Substitutions in a nanobody against a bacterial DNA breaking-rejoining protein

Target, a bacterial DNA breaking-rejoining protein: MTRLFLSLVAALLAANTVLADDIRTERVRFHKGASSATVEGRIRGYESVDYLLGAREGQLMNVSMATDNRSNYFNVIAPGKTNEAMFIGSISGNQFEGTLPASGDYKIRVYLMRNAARRDEAAKYRLEMIVN

Starting nanobody binder, numbered sequentially along its chain: QVQLQESGGGLVQPGGSLRLSCAASGDTSKVLLYGWYRQAPGHQRELVAVKAPFGFTNYTESVKGRFTISRDNARKMVYLQMNSLKPEDTAVYYCNAVARDPFDRPGDYPYYWGQGTQVTVSS

In silico complex, binder last:
Amino acid sequence: MTRLFLSLVAALLAANTVLADDIRTERVRFHKGASSATVEGRIRGYESVDYLLGAREGQLMNVSMATDNRSNYFNVIAPGKTNEAMFIGSISGNQFEGTLPASGDYKIRVYLMRNAARRDEAAKYRLEMIVN
Amino acid sequence: QVQLQESGGGLVQPGGSLRLSCAASGDTSKVLLYGWYRQAPGHQRELVAVKAPFGFTNYTESVKGRFTISRDNARKMVYLQMNSLKPEDTAVYYCNAVARDPFDRPGDYPYYWGQGTQVTVSS
Repeated sequence: MTRLFLSLVAALLAANTVLADDIRTERVRFHKGASSATVEGRIRGYESVDYLLGAREGQLMNVSMATDNRSNYFNVIAPGKTNEAMFIGSISGNQFEGTLPASGDYKIRVYLMRNAARRDEAAKYRLEMIVN
Repeated sequence: QVQLQESGGGLVQPGGSLRLSCAASGDTSKVLLYGWYRQAPGHQRELVAVKAPFGFTNYTESVKGRFTISRDNARKMVYLQMNSLKPEDTAVYYCNAVARDPFDRPGDYPYYWGQGTQVTVSS
């Protein structure tokens, strides 16, 4: 009885823990009068970070990343989307430039490719974001 | 499964134009973006163009201003208009589809490929 109860609780906690631990969110704030921000960060394994960047339709966004791990990339996700990327760094590289299609919070999602994540690799990166 | 079939390749003179077509079929509702890649003999397959959601496109530097990727969603067609062709554009061109990962993990998307269509630019 006790072992069966603990197994059920562990399965629920493990599922919730995996979902909760995979993505953290950080708001990007520009200094007064600035149009750019730079963030330095680290991720390991399956960790991802969403950098929230408020912008308006018609603005030009530039995002670039320098990193010490060749499997470290970022995606750009438009306002109102959870996971559907409008830019996929593992396909197009660590440089994005685009005129924005909507106003709201954009997610710049930083991650490691699955094989690197499975090996528990780490990445240190520098992310530069510009909105004009 | 997503199936892709290219057409429109051929022999063309330098400065000429070709339009490649790619018919997509199968479970296309899972596709995030379409692209064109090319591979010349002795070279790795390289990205040429990507058509992403919201009208975003990306091109390799050597084709910017000369090539245009487009999509007809109703007909499930993807096109590559190639203008001002040069001998260095000679390659097999592959249509590509990138589908969403069923577990929503970034950067680990299933890729689907067509069989390729030969483009030859020679004087």

All structures and effects of sequence changes here are computed predictions, not measurements.

1. Problem: In the binder's CDR2, Phe56 rests on target Met86, Phe96, Gly98, Thr99 and Pro101, and Asn58 on target Ser92. In CDR3, Asp108 forms a salt bridge with target Arg114. Imagine a version differing only by F56L, N58R and D108E. How would its affinity compare? Solution: Predicted affinity is far lower. No reliable binding arrangement emerges, so the contacts cannot single out a cause. The starting binder remains the running best.

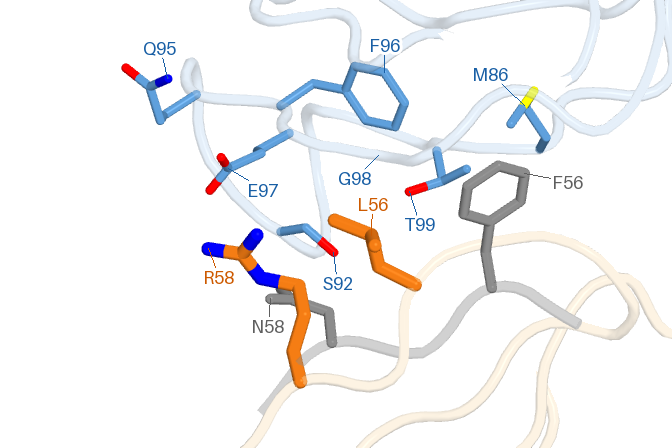
F56L and N58R near target Met86, Ser92 and Phe96, with old side chains gray, new ones orange and target residues blue. The close-ups each come from a single predicted structure, whose polar contacts are dashed; only those that persist from model to model count as bonds in the text.

2. Problem: Binder Asp108 both packs against and pairs its charge with target Arg114. Does D108G affect binding? Solution: It seems to: predicted binding weakens, and Asp108 stays. Gly108 only grazes that arginine. Binder Gly107 gains a backbone hydrogen bond to it, which probably cannot make up for the missing negative charge.

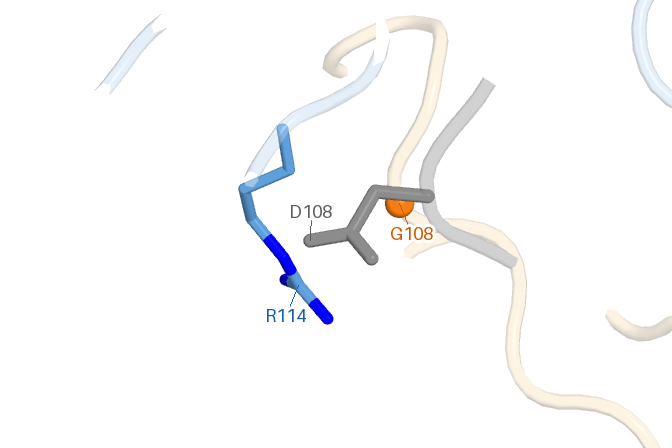
D108G beside target Arg114.

3. Problem: In CDR3, binder Asp104 hydrogen-bonds to target Asn83, and Pro106 lies against target Arg109 and Tyr111. Binder Gly107 brushes target Ser90, Tyr111 and Met113, while Tyr109 contacts target Asn75 and Ile88. Rate D104T, P106E, G107L and Y109I together: helps, hurts, or neutral? Solution: Hurts, badly, in the prediction, and the set is dropped. The complex cannot be placed reliably. Replacing adjacent proline and glycine residues may reshape the loop, though none of the substitutions is isolated.

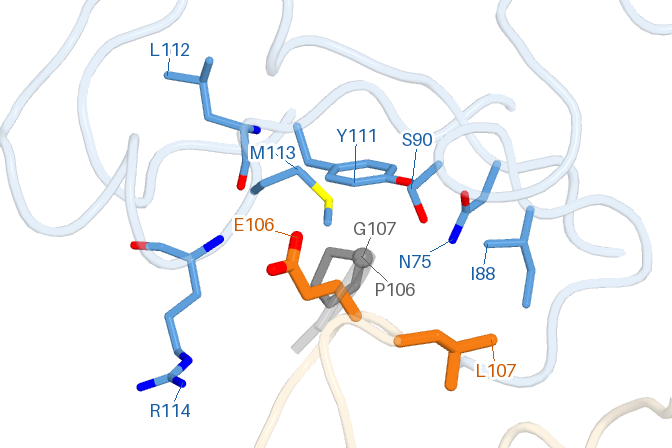
G107L and P106E, overlaid on the earlier design's pose, near target Asn75, Tyr111 and Met113.

4. Problem: Binder Arg105, in CDR3, sits close to the equally positive target Arg114. Would the binder bind better or worse after R105Y? Solution: Better, by prediction, and this becomes the running best. Tyr105 packs against target Tyr46 and Arg114 and hydrogen-bonds to the backbone of target Leu112. Binder Asp101 also gains a salt bridge to that arginine. The likely benefit is repulsion exchanged for a well-fitting aromatic ring.

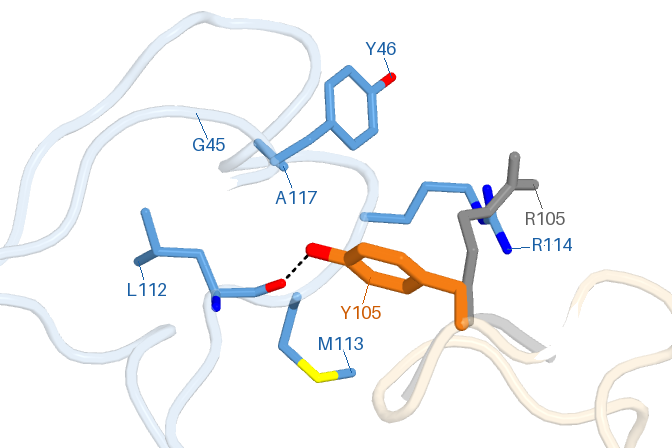
R105Y among target Tyr46, Leu112 and Arg114.

5. Problem: Binder Ala52 just reaches target Met86, Phe54 rests on target Ala78, Met86 and Pro101, and Gly107 skims target Ser90, Tyr111 and Met113. Would the A52Q, F54Y and G107N variant outcompete the running best? Solution: No, it is predicted to lose by a wide margin and is set aside. Without a dependable modelled complex, the cause stays open.

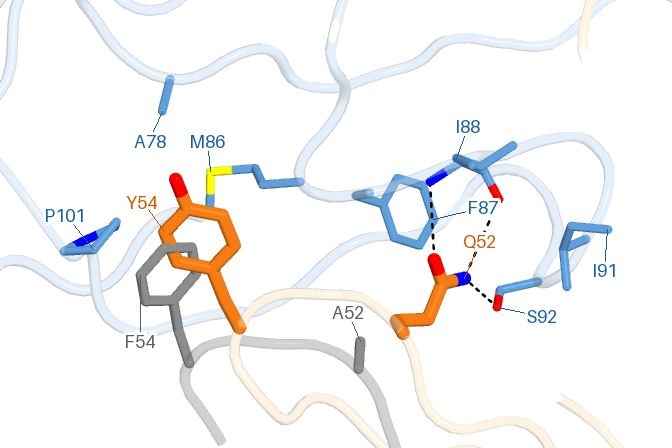
F54Y and A52Q near target Ala78, Met86 and Pro101.

6. Problem: Binder Tyr105 engages target Tyr46, Leu112 and Arg114, while Gly107 makes only glancing contact. Imagine a version with Y105T and G107R. How would its affinity compare? Solution: Predicted affinity is lower, so neither substitution is kept. Thr105 touches target Asp21 instead. Binder Arg107 forms a salt bridge with that aspartate and reaches target Tyr46, Ser48, Tyr111, Leu112 and Arg114. These contacts apparently cannot replace the tyrosine, perhaps because a positive charge again lies beside target Arg114.

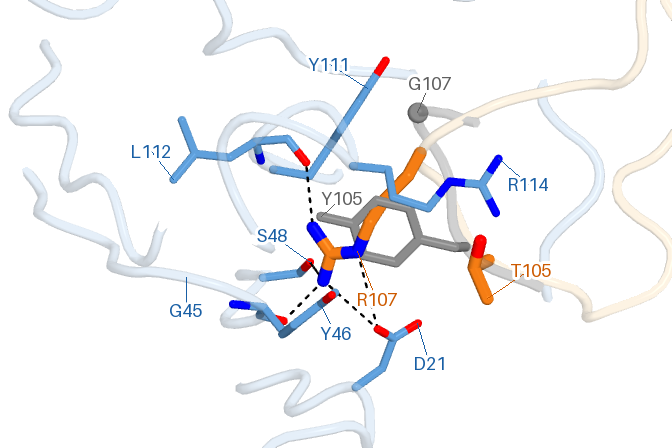
G107R and Y105T near target Asp21, Tyr46 and Arg114.

7. Problem: Binder Val50 lightly touches target Ile91 and Ser92, and Phe56 lies on target Met86, Phe96 and Gly98. Binder Gly107 brushes target Tyr111 and its neighbors, and Asp108 pairs with target Arg114. Do V50T, F56L, G107P and D108P affect binding? Solution: They seem to: predicted binding weakens sharply, and the running best stands. No convincing complex is found. Consecutive prolines could constrain CDR3 while removing a useful charge, but the CDR2 changes may contribute too.

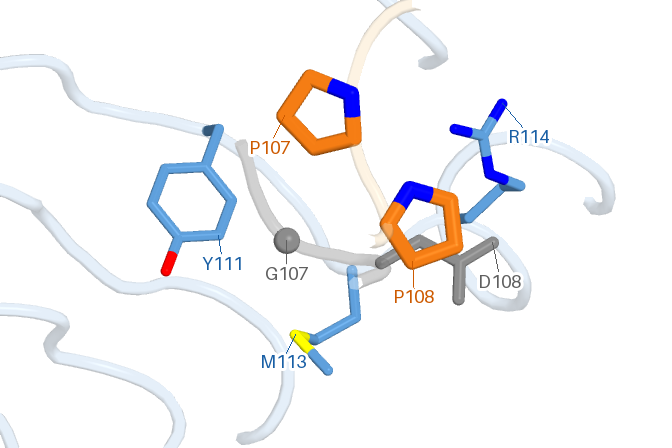
D108P and G107P, overlaid on the earlier design's pose, near target Tyr111, Met113 and Arg114.

8. Problem: Binder Arg100, in CDR3, makes a salt bridge with target Glu84. Rate R100D: helps, hurts, or neutral? Solution: Hurts, as modelled, so the arginine stays. Asp100 finds no lasting partner on the target. Reversing the charge probably turns attraction to the glutamate into repulsion.

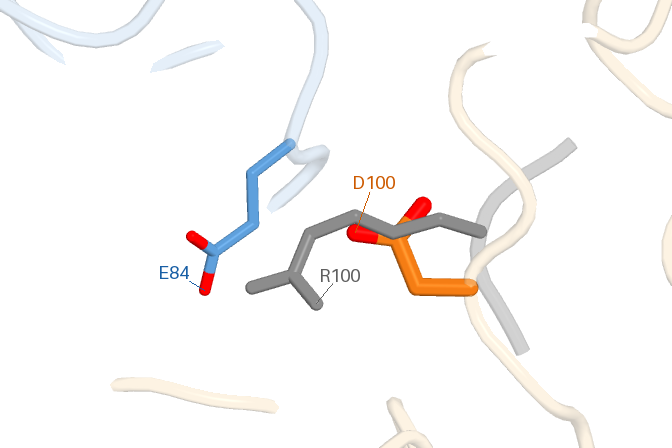
R100D beside target Glu84.

9. Problem: Binder Phe54 rests on target Ala78, Met86 and Pro101, Thr57 has no regular contact, and Asp104 hydrogen-bonds to target Asn83. Would the binder bind better or worse after F54Y, T57D and D104G? Solution: Neither, predicted binding is similar, and the running best is unchanged. Tyr54 still meets target Met86 and Pro101, while binder Asp57 and Gly104 make no consistent contact. The hydrogen bond to target Asn83 looks dispensable, and F54Y alone is unlikely to explain design 5.

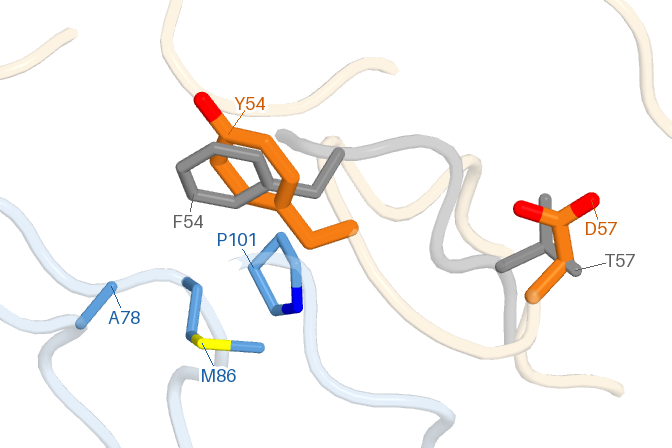
F54Y and T57D with target Ala78, Met86 and Pro101.

10. Problem: Binder Pro53 grazes target Ala85 and Met86, and Pro106 sits against target Arg109 and Tyr111. Would the P53L and P106A variant outcompete the running best? Solution: No, it is expected to fall far behind, and both prolines stay. Its position on the target is uncertain. Pro106 has more contact to lose and may hold CDR3 in shape, but the two effects cannot be separated.

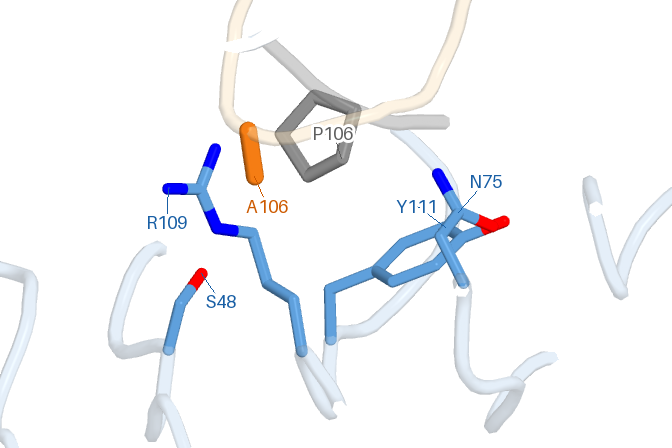
P106A near target Asn75, Arg109 and Tyr111.

11. Problem: Binder Ala52 scarcely reaches target Met86, Phe56 covers target Met86, Phe96 and Gly98, and Asn58 hydrogen-bonds to the backbone of target Ser92. Imagine a version with A52Y, F56P and N58T. How would its affinity compare? Solution: Predicted affinity is higher, making this the running best. Tyr52 lies across target Met86, Phe87, Ile88 and Ser92, hydrogen-bonding to the Ile88 backbone and to Ser92. Binder Pro56 retains target Phe96, and Thr58 hydrogen-bonds to target Ser92. The tyrosine plausibly fills space that alanine left empty, although the credit belongs to the set.

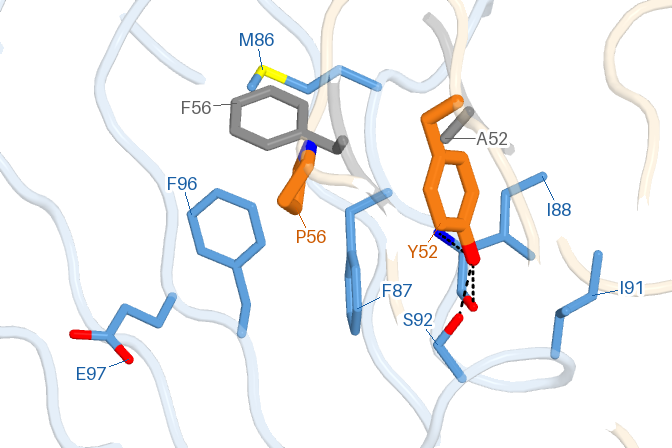
A52Y and F56P against target Met86, Ile88, Ser92 and Phe96.

12. Problem: Binder Tyr105 now contacts target Tyr46, Met113 and Arg114 and hydrogen-bonds to the target's Leu112 backbone. Does Y105V affect binding? Solution: It seems to: predicted binding weakens greatly, so the tyrosine stays. Val105 only brushes target Arg114. Valine also avoids charge repulsion, which suggests that tyrosine's reach, ring and hydrogen bond matter in their own right.

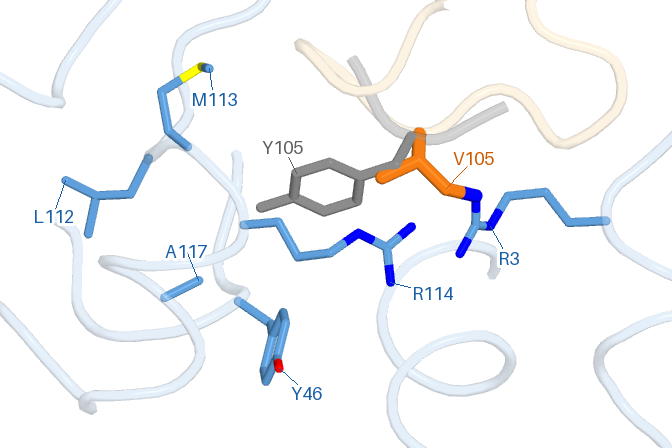
Y105V near target Tyr46, Leu112, Met113 and Arg114.

13. Problem: Binder Phe54 now just skims target Lys81, Met86 and Pro101, and Asp104 grazes target Asn83. Rate F54L with D104L: helps, hurts, or neutral? Solution: Helps, in the prediction, and the pair joins the running best. Leu54 touches target Met86 and Pro101 lightly, and Leu104 has no persistent contact, so neither directly explains the gain. It may come from the loops settling differently: salt bridges return between binder Arg100 and target Glu84 and between binder Asp108 and target Arg114, while binder Asp101 loses its own.

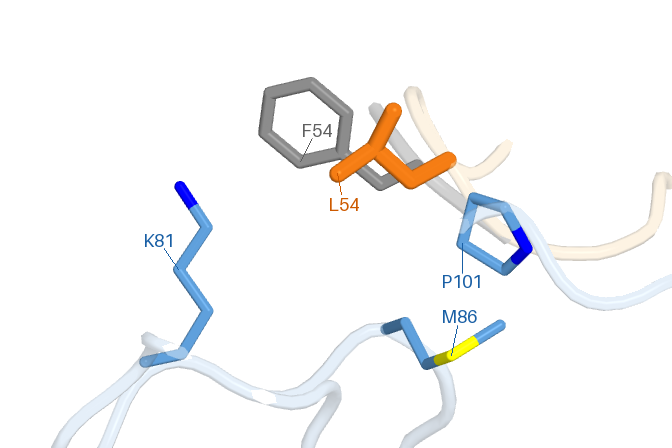
F54L near target Lys81, Met86 and Pro101.

14. Problem: Binder Tyr109 rests on target Ile88, while binder Pro53, Phe103 and Pro110 make no sustained contact. Would the binder bind better or worse after P53K, F103S, Y109L and P110V? Solution: Better, as computed, and the running best takes all four. Leu109 meets both target Ile88 and Ile91, and Ser103 grazes target Arg114. Binder Lys53 and Val110 stay clear of the target. Leucine may suit the two hydrophobic isoleucines, though its share is untested.

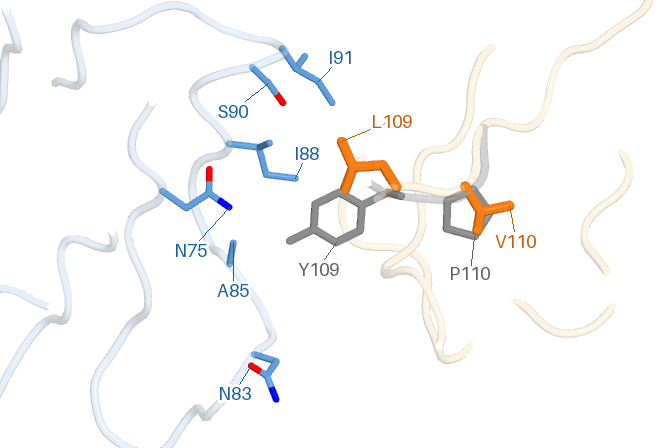
Y109L and P110V near target Asn75, Ile88 and Ile91.

15. Problem: Binder Val98 contacts target Ile91, and Leu109 contacts target Ile88 and Ile91. Binder Pro106 lies on target Arg109 and Tyr111, with a backbone hydrogen bond to target Asn75, and Gly107 brushes target Tyr111 and Met113. Would the V98R, P106V, G107S and L109F variant outcompete the running best? Solution: No, it is predicted to lose heavily and is discarded. Ser107 adds packing and a hydrogen bond to the target's Arg114 backbone, but Val106 loses the bond to target Asn75 and Phe109 leaves target Ile91. Binder Arg98 also brings a charge against that isoleucine, probably a poor match.

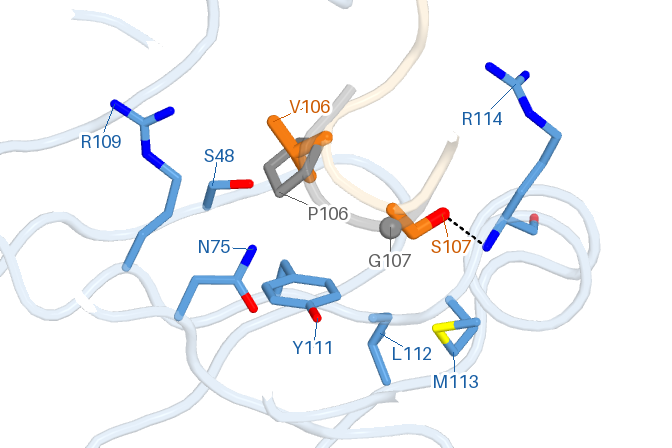
P106V and G107S near target Asn75, Arg109, Tyr111 and Arg114.

The best overall is design 14, predicted to bind far better than the start. It carries A52Y, P53K, F54L, F56P, N58T, F103S, D104L, R105Y, Y109L and P110V.

Final sequence: QVQLQESGGGLVQPGGSLRLSCAASGDTSKVLLYGWYRQAPGHQRELVAVKYKLGPTTYTESVKGRFTISRDNARKMVYLQMNSLKPEDTAVYYCNAVARDPSLYPGDLVYYWGQGTQVTVSS

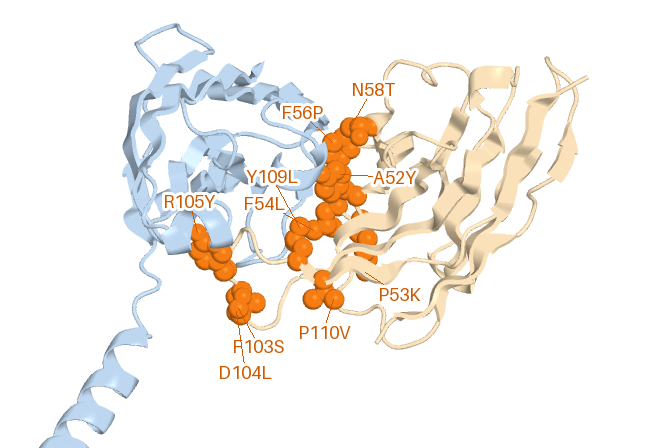
The final complex, with the target pale blue, the binder pale orange and side chains that differ from the start as orange spheres.

For this target, the predictions most clearly favor tyrosine at binder position 105, against target Tyr46, Leu112 and Arg114, aspartate at 108 to pair with target Arg114, and arginine at 100 near target Glu84. Single substitutions support each. Combined changes suggest Tyr52 for the target's Met86 to Ser92 stretch, and hydrophobic side chains at binder positions 98 and 109 for target Ile88 and Ile91. Binder positions 54 and 104 look more tolerant.

The predictions argue against a positive or short side chain at binder position 105, an acid at 100, and loss of the acid at 108. They also favor keeping binder Pro106 and Gly107: every design replacing either fares worse, though always with other substitutions present.